# Nanobody variants against a DUF2922 domain-containing protein

A loop phenylalanine, accompanied by leucines and a tyrosine from nearby strands, marked the binding site on the target, a DUF2922 domain-containing protein from Lactobacillales. All complex structures were predicted, and effects on binding were judged from their computed interface scores rather than measured.

Target sequence: MRVLCLIEKVEGNQITLYNPETQNNITLSVPDDEIDIYESALKEAEDESLFVDGFNEPAFALVYYDTETENISFEGE

Starting nanobody (VHH) sequence: QLQLVESGGGLVQAGGSMRLSCAASRNINNDAVEWHRQAPGKQRELVAKMFGNVAKYADSVKGRFTISRDNTKNTVYLQMNSLKVEDTAVYYCAAYDYPSGEEYWGQGTQVTVSS

The two are predicted to dock like this:
Amino acid sequence: MRVLCLIEKVEGNQITLYNPETQNNITLSVPDDEIDIYESALKEAEDESLFVDGFNEPAFALVYYDTETENISFEGE
Amino acid sequence: QLQLVESGGGLVQAGGSMRLSCAASRNINNDAVEWHRQAPGKQRELVAKMFGNVAKYADSVKGRFTISRDNTKNTVYLQMNSLKVEDTAVYYCAAYDYPSGEEYWGQGTQVTVSS
């Protein structure tokens, strides 16, 4: 089952996701070659907030999380 | 297809409180939901947004407004406290459905704050 989750943070090779279905955070290890992709998603969300006047909070950086395989993807497959 | 209906607007004195409701025609737990407002002669502005239980606010309303949800009623709320005359606007509920990329809007509800 794939769930749309919020990227809370990326630290080293670990990603923390908020799962709205369980209302809990999950921390997963990700391959080193994927870290830049997740960090870029967070940076893009921060940069997007700069175009919303008077709204200084980052946009939501979202990924799909597969609860069976524990895979992360930006597409819903 | 998603329908959104705002309610709860009206006239209130400055310093007062008001709660807006946004009823959805389906479960919106996986949608990003937003409150926007548009004052006469001004551009529509984002006031608050929520994904799951994570909420974010415009600077002009932080500490005074609270977005919340009741998943059993498919309803999102905007609690507005310490209202000011500059909060006078039509308030719109919006939801973004990530799988389809579609954005849905309600009809708006008028909030008028008198001094």

Residues were numbered sequentially along each chain, not by an antibody scheme. In the starting model, that phenylalanine, target Phe60, met Lys49, Phe51, Val54 and Lys56 of the binder's CDR2. Binder Asn30 in CDR1 hydrogen-bonded to target Glu21, and Tyr98 in CDR3 lay against target Leu4 and Leu62. Each variant was made by mutating the parent sequence, the best binder design up to that point.

(1) The CDR2 mutation p.Lys56Leu was inferior by the score. Lys56 had rested against target Phe55, Glu57, Pro58 and Phe60 and hydrogen-bonded to the Pro58 backbone. With leucine, the binder could not be placed reliably, possibly because the shorter side chain lacked an amine to make that bond.

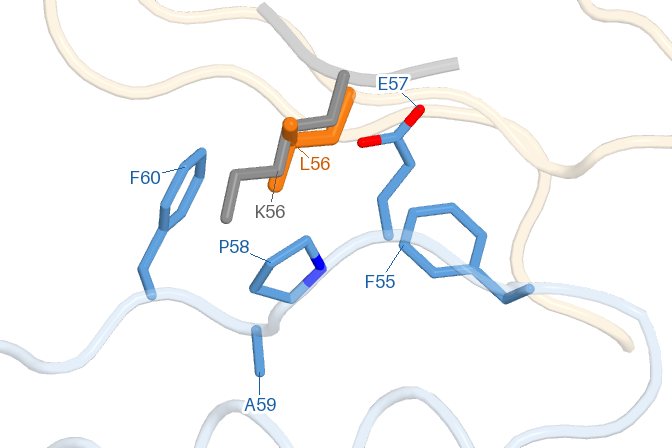
Binder p.Lys56Leu near target Phe55, Glu57, Pro58 and Phe60, with the old side chain gray, the new one orange and target residues blue. In every panel, a dashed line is a polar contact in that particular model; the text goes by what most predictions agree on, which may be fewer bonds.

(2) With p.Val54Ile in CDR2, the variant was superior and became the parent sequence. Like valine, isoleucine contacted target Leu6, Tyr18 and Phe60, and its extra carbon may have filled that hydrophobic patch better. Binder Lys49 gained a hydrogen bond to the backbone of target Pro58, while binder Lys56 stopped packing against that proline.

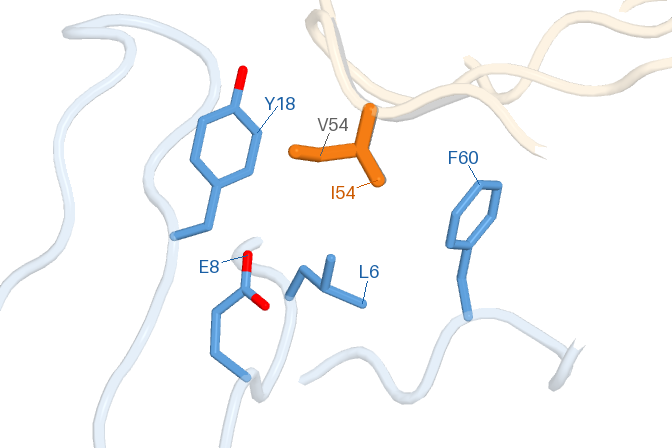
Binder p.Val54Ile beside target Leu6, Glu8, Tyr18 and Phe60.

(3) The neighboring mutation p.Asn53Trp scored as far inferior. Asn53 had formed a backbone hydrogen bond with target Tyr18 and another hydrogen bond with target Gln23. No dependable binding geometry emerged for tryptophan, suggesting that this version of the loop could not accommodate the large ring.

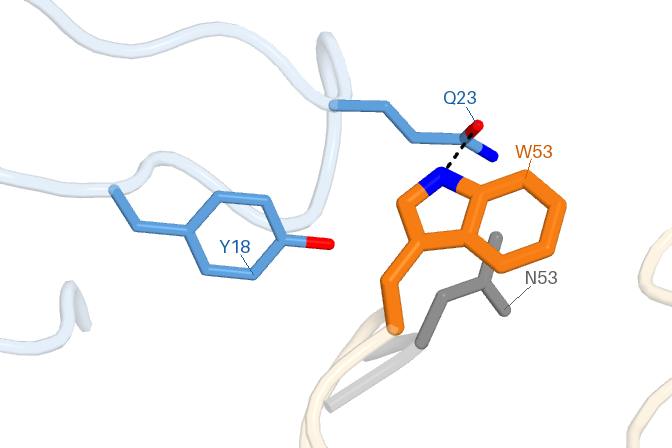
Binder p.Asn53Trp with target Tyr18 and Gln23.

(4) Combining p.Gly52Ala, p.Asn53Trp and p.Ile54Val in CDR2 gave a superior variant, and all three were carried forward. Ala52 packed against target Tyr18, which glycine had only grazed. Trp53 exchanged the asparagine's hydrogen bonds for contact with target Leu6, Glu8 and Tyr18, while Val54 kept target Leu6 and Phe60 but left Tyr18. The binder shifted: its framework Leu46 moved from target Phe55 to Leu50, its Lys49 lost target Phe55 and the Pro58 bond, and its Lys56 bonded to the target Glu44 backbone. Comparison with variant 3 suggested that tryptophan depended on its neighbors, although their separate contributions were not resolved.

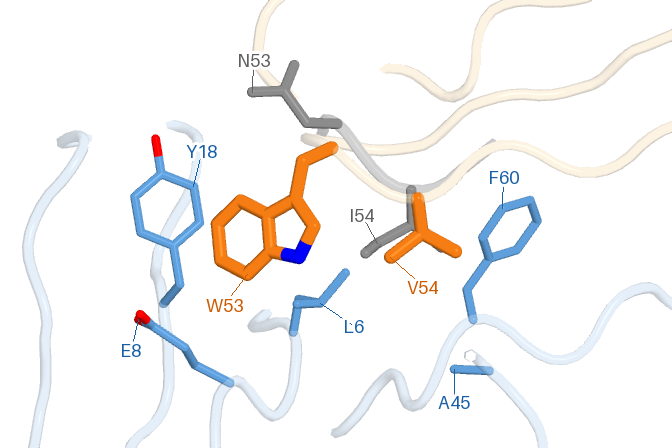
Binder p.Ile54Val and p.Asn53Trp near target Leu6, Glu8, Tyr18 and Phe60, with the old binder laid onto the new pose.

(5) The score placed p.Val54Leu as far inferior to the new parent sequence. Both side chains touched target Leu6 and Phe60, so the contacts did not explain the drop. Leucine lacks the β-branch shared by valine and isoleucine, which may have mattered for local shape.

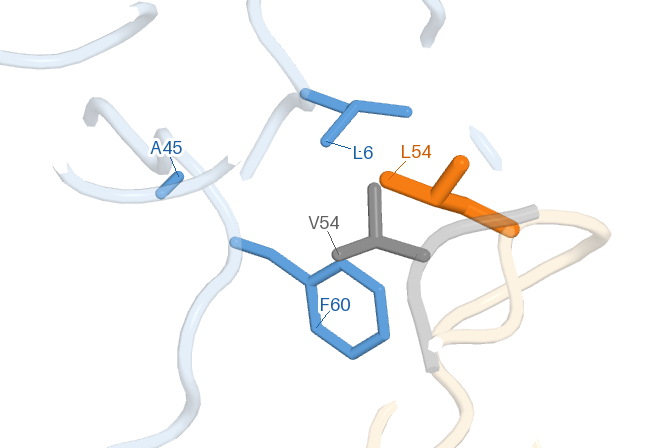
Binder p.Val54Leu beside target Leu6, Ala45 and Phe60.

(6) A variant carrying p.Asn29Met in CDR1 with p.Lys49Asn and p.Tyr57Gln in CDR2 was far inferior. Met29 gained packing against target Pro20, and Asn49 retained target Phe60. However, Gln57 lost the backbone-to-backbone hydrogen bonds between Tyr57 and target Glu48 and Leu50, and binder Asn30 and Lys56 also lost contacts. Disrupted backbone pairing was a plausible cause, but no mutation was isolated.

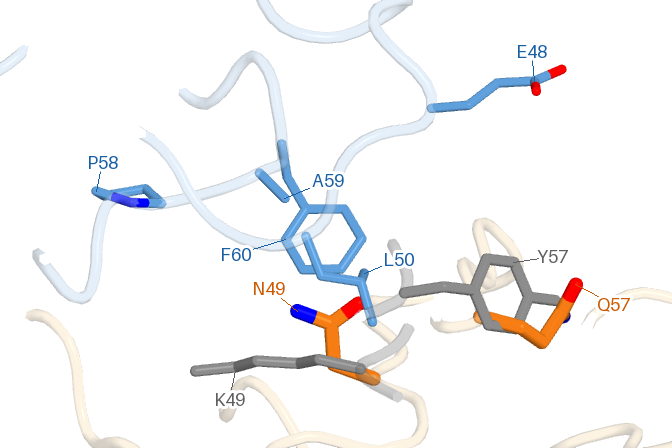
Binder p.Lys49Asn and p.Tyr57Gln with target Glu48, Leu50, Pro58 and Phe60.

(7) Together, p.Ala32Ser, p.Ala52Gly and p.Trp53Arg were inferior by the score. CDR1 position 32 made no stable contact in either form, and Gly52 only brushed target Tyr18. Arg53 formed a salt bridge with target Glu8, hydrogen-bonded to target Asn25 and kept Tyr18, but lost Leu6. The new polar contacts apparently did not make up for the reduced packing.

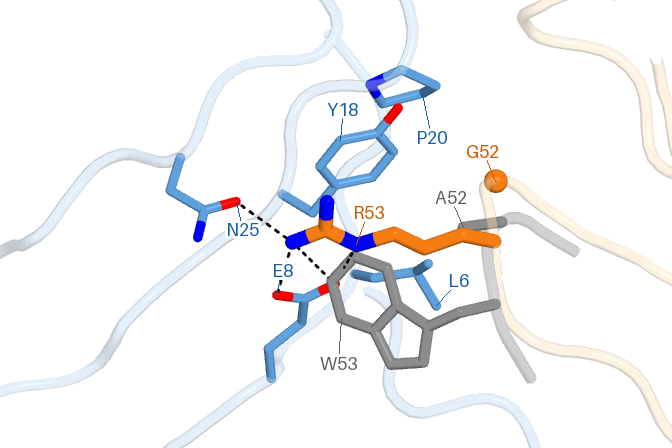
Binder p.Trp53Arg and p.Ala52Gly among target Leu6, Glu8, Tyr18 and Asn25.

(8) The p.Lys56His variant proved inferior. In the parent sequence, Lys56 hydrogen-bonded to the backbones of target Glu44, Ala45, Asp47 and Ala59. Histidine kept only the bonds to Ala45 and Ala59, and binder Tyr57 lost its backbone pairing. Although binder Lys49 gained a salt bridge with target Glu57, the long, flexible lysine at position 56 seemed better suited to these carbonyls than a compact ring.

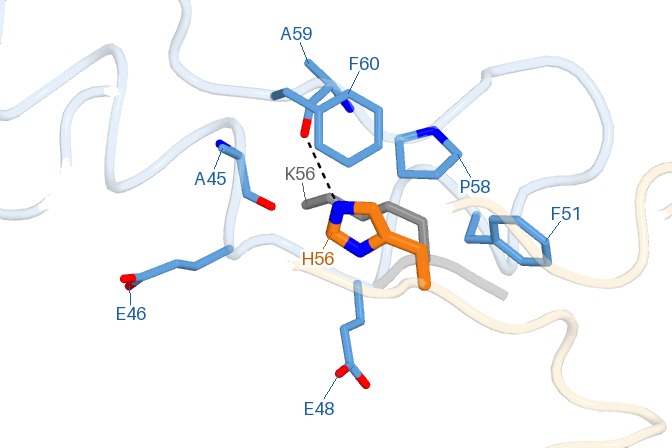
Binder p.Lys56His near target Ala45, Phe51, Pro58, Ala59 and Phe60.

(9) Introducing p.Lys49Phe in CDR2 produced a far inferior score. Lys49 had lain against target Phe60, and the variant yielded no reliable complex. Two aromatic rings can pack well, but a rigid ring may not have fitted the space occupied by the flexible lysine.

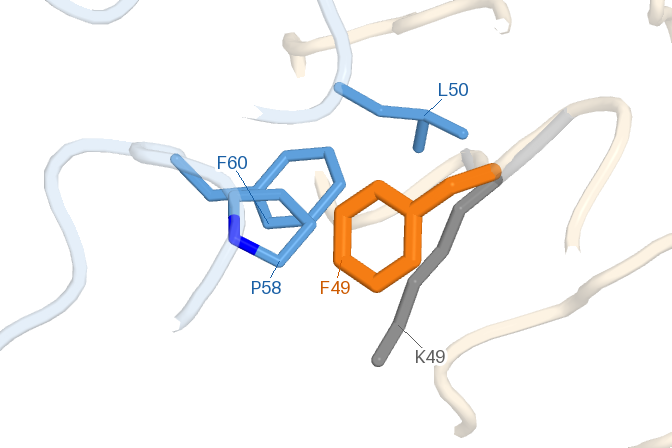
Binder p.Lys49Phe, laid onto the earlier design's pose, with target Leu50, Pro58 and Phe60.

(10) At the end of CDR2, p.Ala58Trp was inferior to the parent sequence. Alanine had scarcely reached target Leu50, whereas tryptophan packed against target Val52. Binder Asp59 gained a hydrogen bond to target Ser49, but binder Lys56 lost its bond to target Glu44 and traded packing at Ala45 for Ala59. The added bulk may have unsettled that lysine.

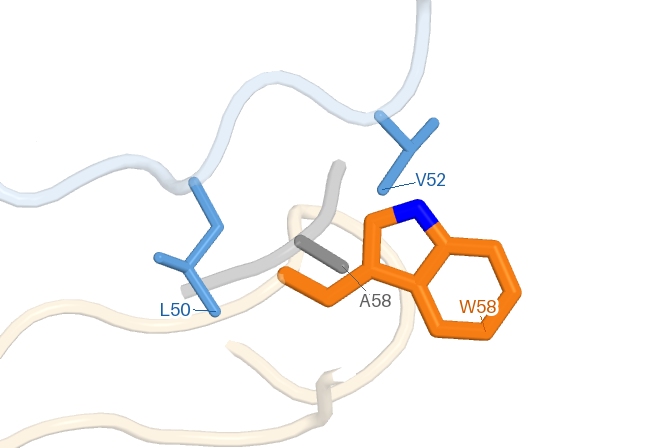
Binder p.Ala58Trp beside target Leu50 and Val52.

(11) The CDR1 mutation p.Asn30Ser was superior by the score and was carried forward. Asn30 had packed against target Glu21, while the smaller serine only skimmed target Pro20 and Glu21. Elsewhere, binder Pro99 gained contact with target Tyr64, and binder Lys56 gained target Pro58 while losing its Glu44 bond. The benefit may therefore have come indirectly, from a small resettling of the interface.

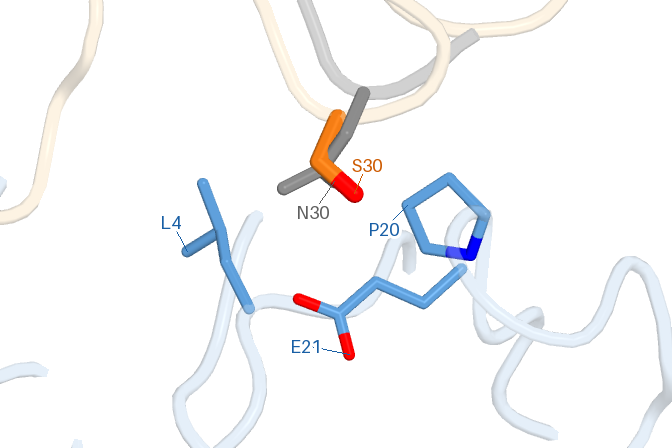
Binder p.Asn30Ser with target Leu4, Pro20 and Glu21.

(12) The variant with p.Phe51Leu in CDR2 was far inferior. Phe51 had sat among target Leu4, Leu6, Pro20, Phe60 and Leu62, and with leucine the binder's placement became uncertain. Hydrophobicity alone appeared insufficient, perhaps because this patch called for a broad, flat ring.

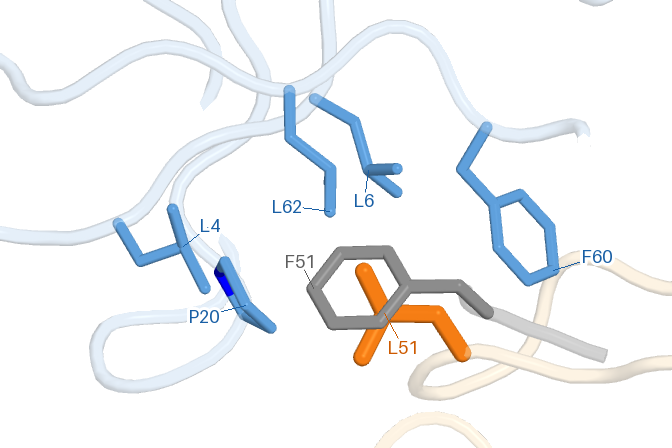
Binder p.Phe51Leu among target Leu4, Leu6, Pro20, Phe60 and Leu62.

(13) Spanning all three CDRs, p.Asn29Asp, p.Phe51Tyr and p.Pro99Ile gave a far inferior variant. Asn29 had been peripheral, whereas Phe51 had occupied the hydrophobic patch and Pro99 had touched target Tyr64. No trustworthy complex was obtained. Burying a tyrosine hydroxyl among nonpolar residues could have been costly, although the other mutations could also have contributed.

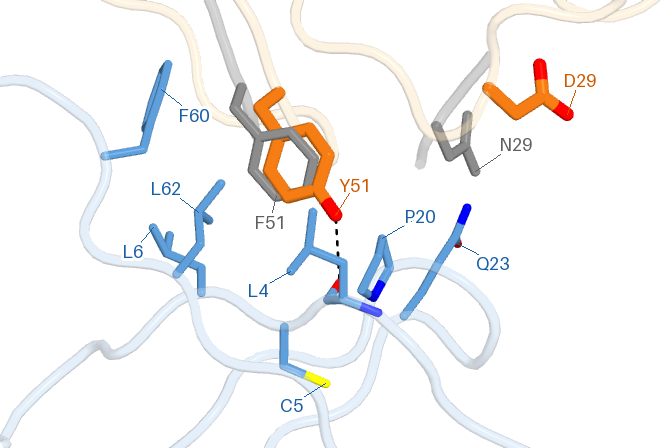
Binder p.Phe51Tyr and p.Asn29Asp near target Leu4, Leu6, Pro20, Gln23 and Phe60.

(14) The combination of p.Phe51His, p.Tyr98Lys and p.Pro99Ala scored as far inferior. The binder adopted a different pose, in which none of the new residues held a stable contact. Phe51's packing was gone, as were the CDR3 contacts with target Leu4, Leu62 and Tyr64. More polar or smaller side chains probably matched this surface poorly, but their effects could not be separated.

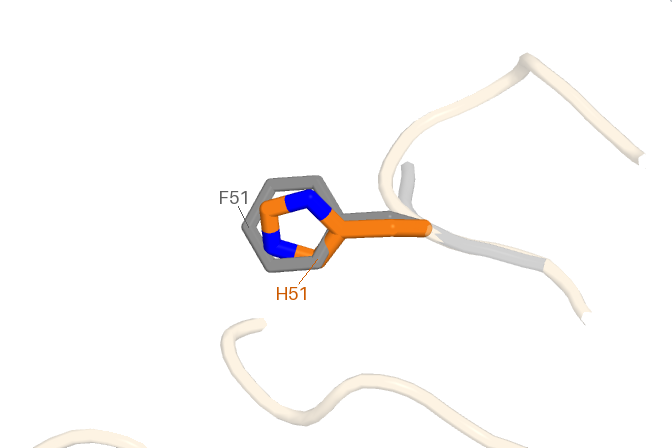
Binder p.Phe51His, with the old binder laid onto the new pose and no target residue close enough to draw.

(15) By the score, p.Ala55Tyr in CDR2 was far inferior. Ala55 had made only marginal contact with target Glu48, and the variant could not be positioned with confidence. That contact offered little explanation, though a large ring between binder Val54 and Lys56 might have disturbed both.

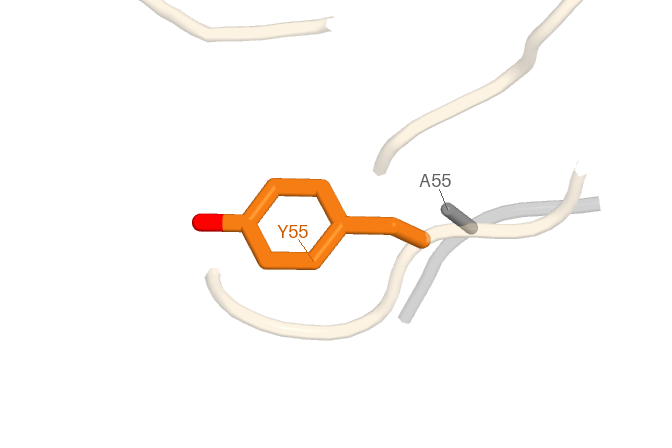
Binder p.Ala55Tyr, with no target residue close enough to draw.

(16) An inferior score followed p.Trp53Asp. Tryptophan had covered target Leu6, Glu8 and Tyr18, whereas aspartate lost that packing and placed a negative charge near Glu8. Binder Lys56 and Pro99 also lost target Pro58 and Tyr64, respectively. Charge repulsion and reduced coverage probably both contributed.

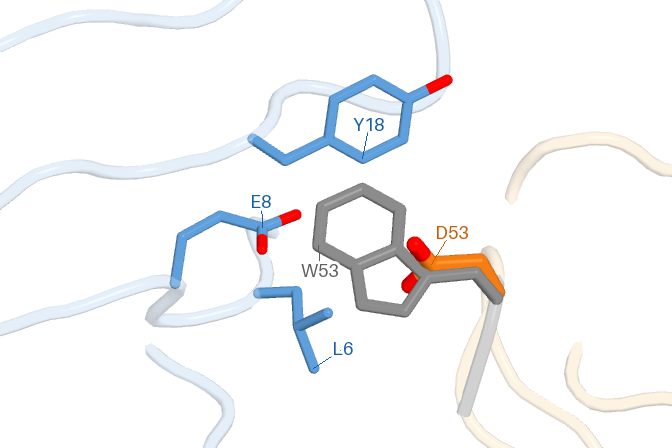
Binder p.Trp53Asp beside target Leu6, Glu8 and Tyr18.

(17) At the same position, p.Trp53Leu was far inferior to the parent sequence. Leucine retained only target Tyr18. Binder Ala52 picked up target Leu6, but binder Lys56 and Pro99 again lost target Pro58 and Tyr64. The breadth of the indole ring seemed to matter more than hydrophobicity alone, although the contacts did not explain why leucine fared worse than aspartate.

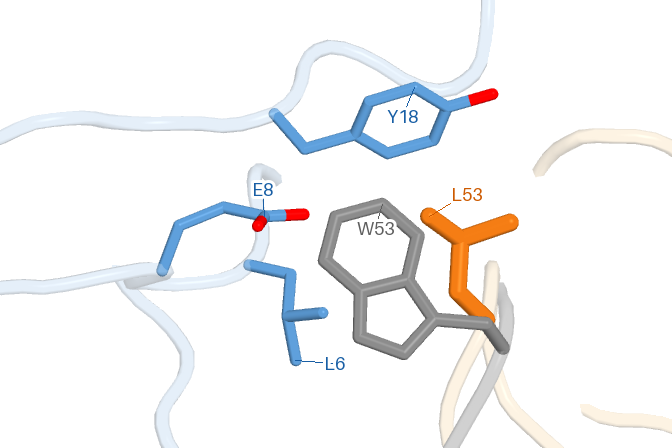
Binder p.Trp53Leu with target Leu6, Glu8 and Tyr18.

Variant 11 was the best design overall. It differed from the start by p.Asn30Ser, p.Gly52Ala and p.Asn53Trp, was far superior to it by the score, and had a confidently predicted interface.

Final sequence: QLQLVESGGGLVQAGGSMRLSCAASRNINSDAVEWHRQAPGKQRELVAKMFAWVAKYADSVKGRFTISRDNTKNTVYLQMNSLKVEDTAVYYCAAYDYPSGEEYWGQGTQVTVSS

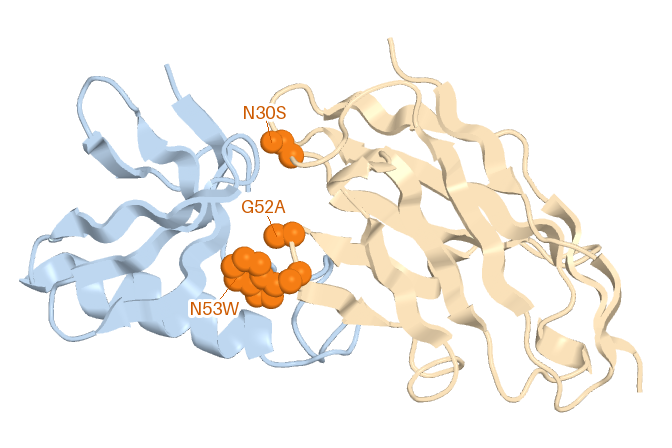
The whole final complex, with the target pale blue, the binder pale orange and side chains that differ from the start as orange spheres.

Against this target, the predictions favored an interface carried mainly by CDR2. Its hydrophobic part used phenylalanine at binder position 51 among target Leu4, Leu6, Pro20, Phe60 and Leu62, and a β-branched residue at 54. Tryptophan at 53 covered target Leu6, Glu8 and Tyr18, but was favored only when flanked by binder Ala52 and Val54. Its polar part engaged the target backbone, with binder Lys56 reaching target Ala45, Asp47 and Ala59, and the main chain of binder Tyr57 pairing with target Glu48 and Leu50. Binder Lys49 lay against target Pro58 and Phe60, CDR3 residues Tyr98 and Pro99 extended the packing, and serine was preferred to asparagine at binder position 30.

The predictions disfavored leucine at binder positions 51, 53, 54 and 56, histidine at 56, an acidic residue facing target Glu8, and bulky aromatics at binder positions 49, 55 and 58. Predicted binding appeared to depend more on side-chain shape and preserved backbone hydrogen bonds than on added hydrophobicity or new salt bridges.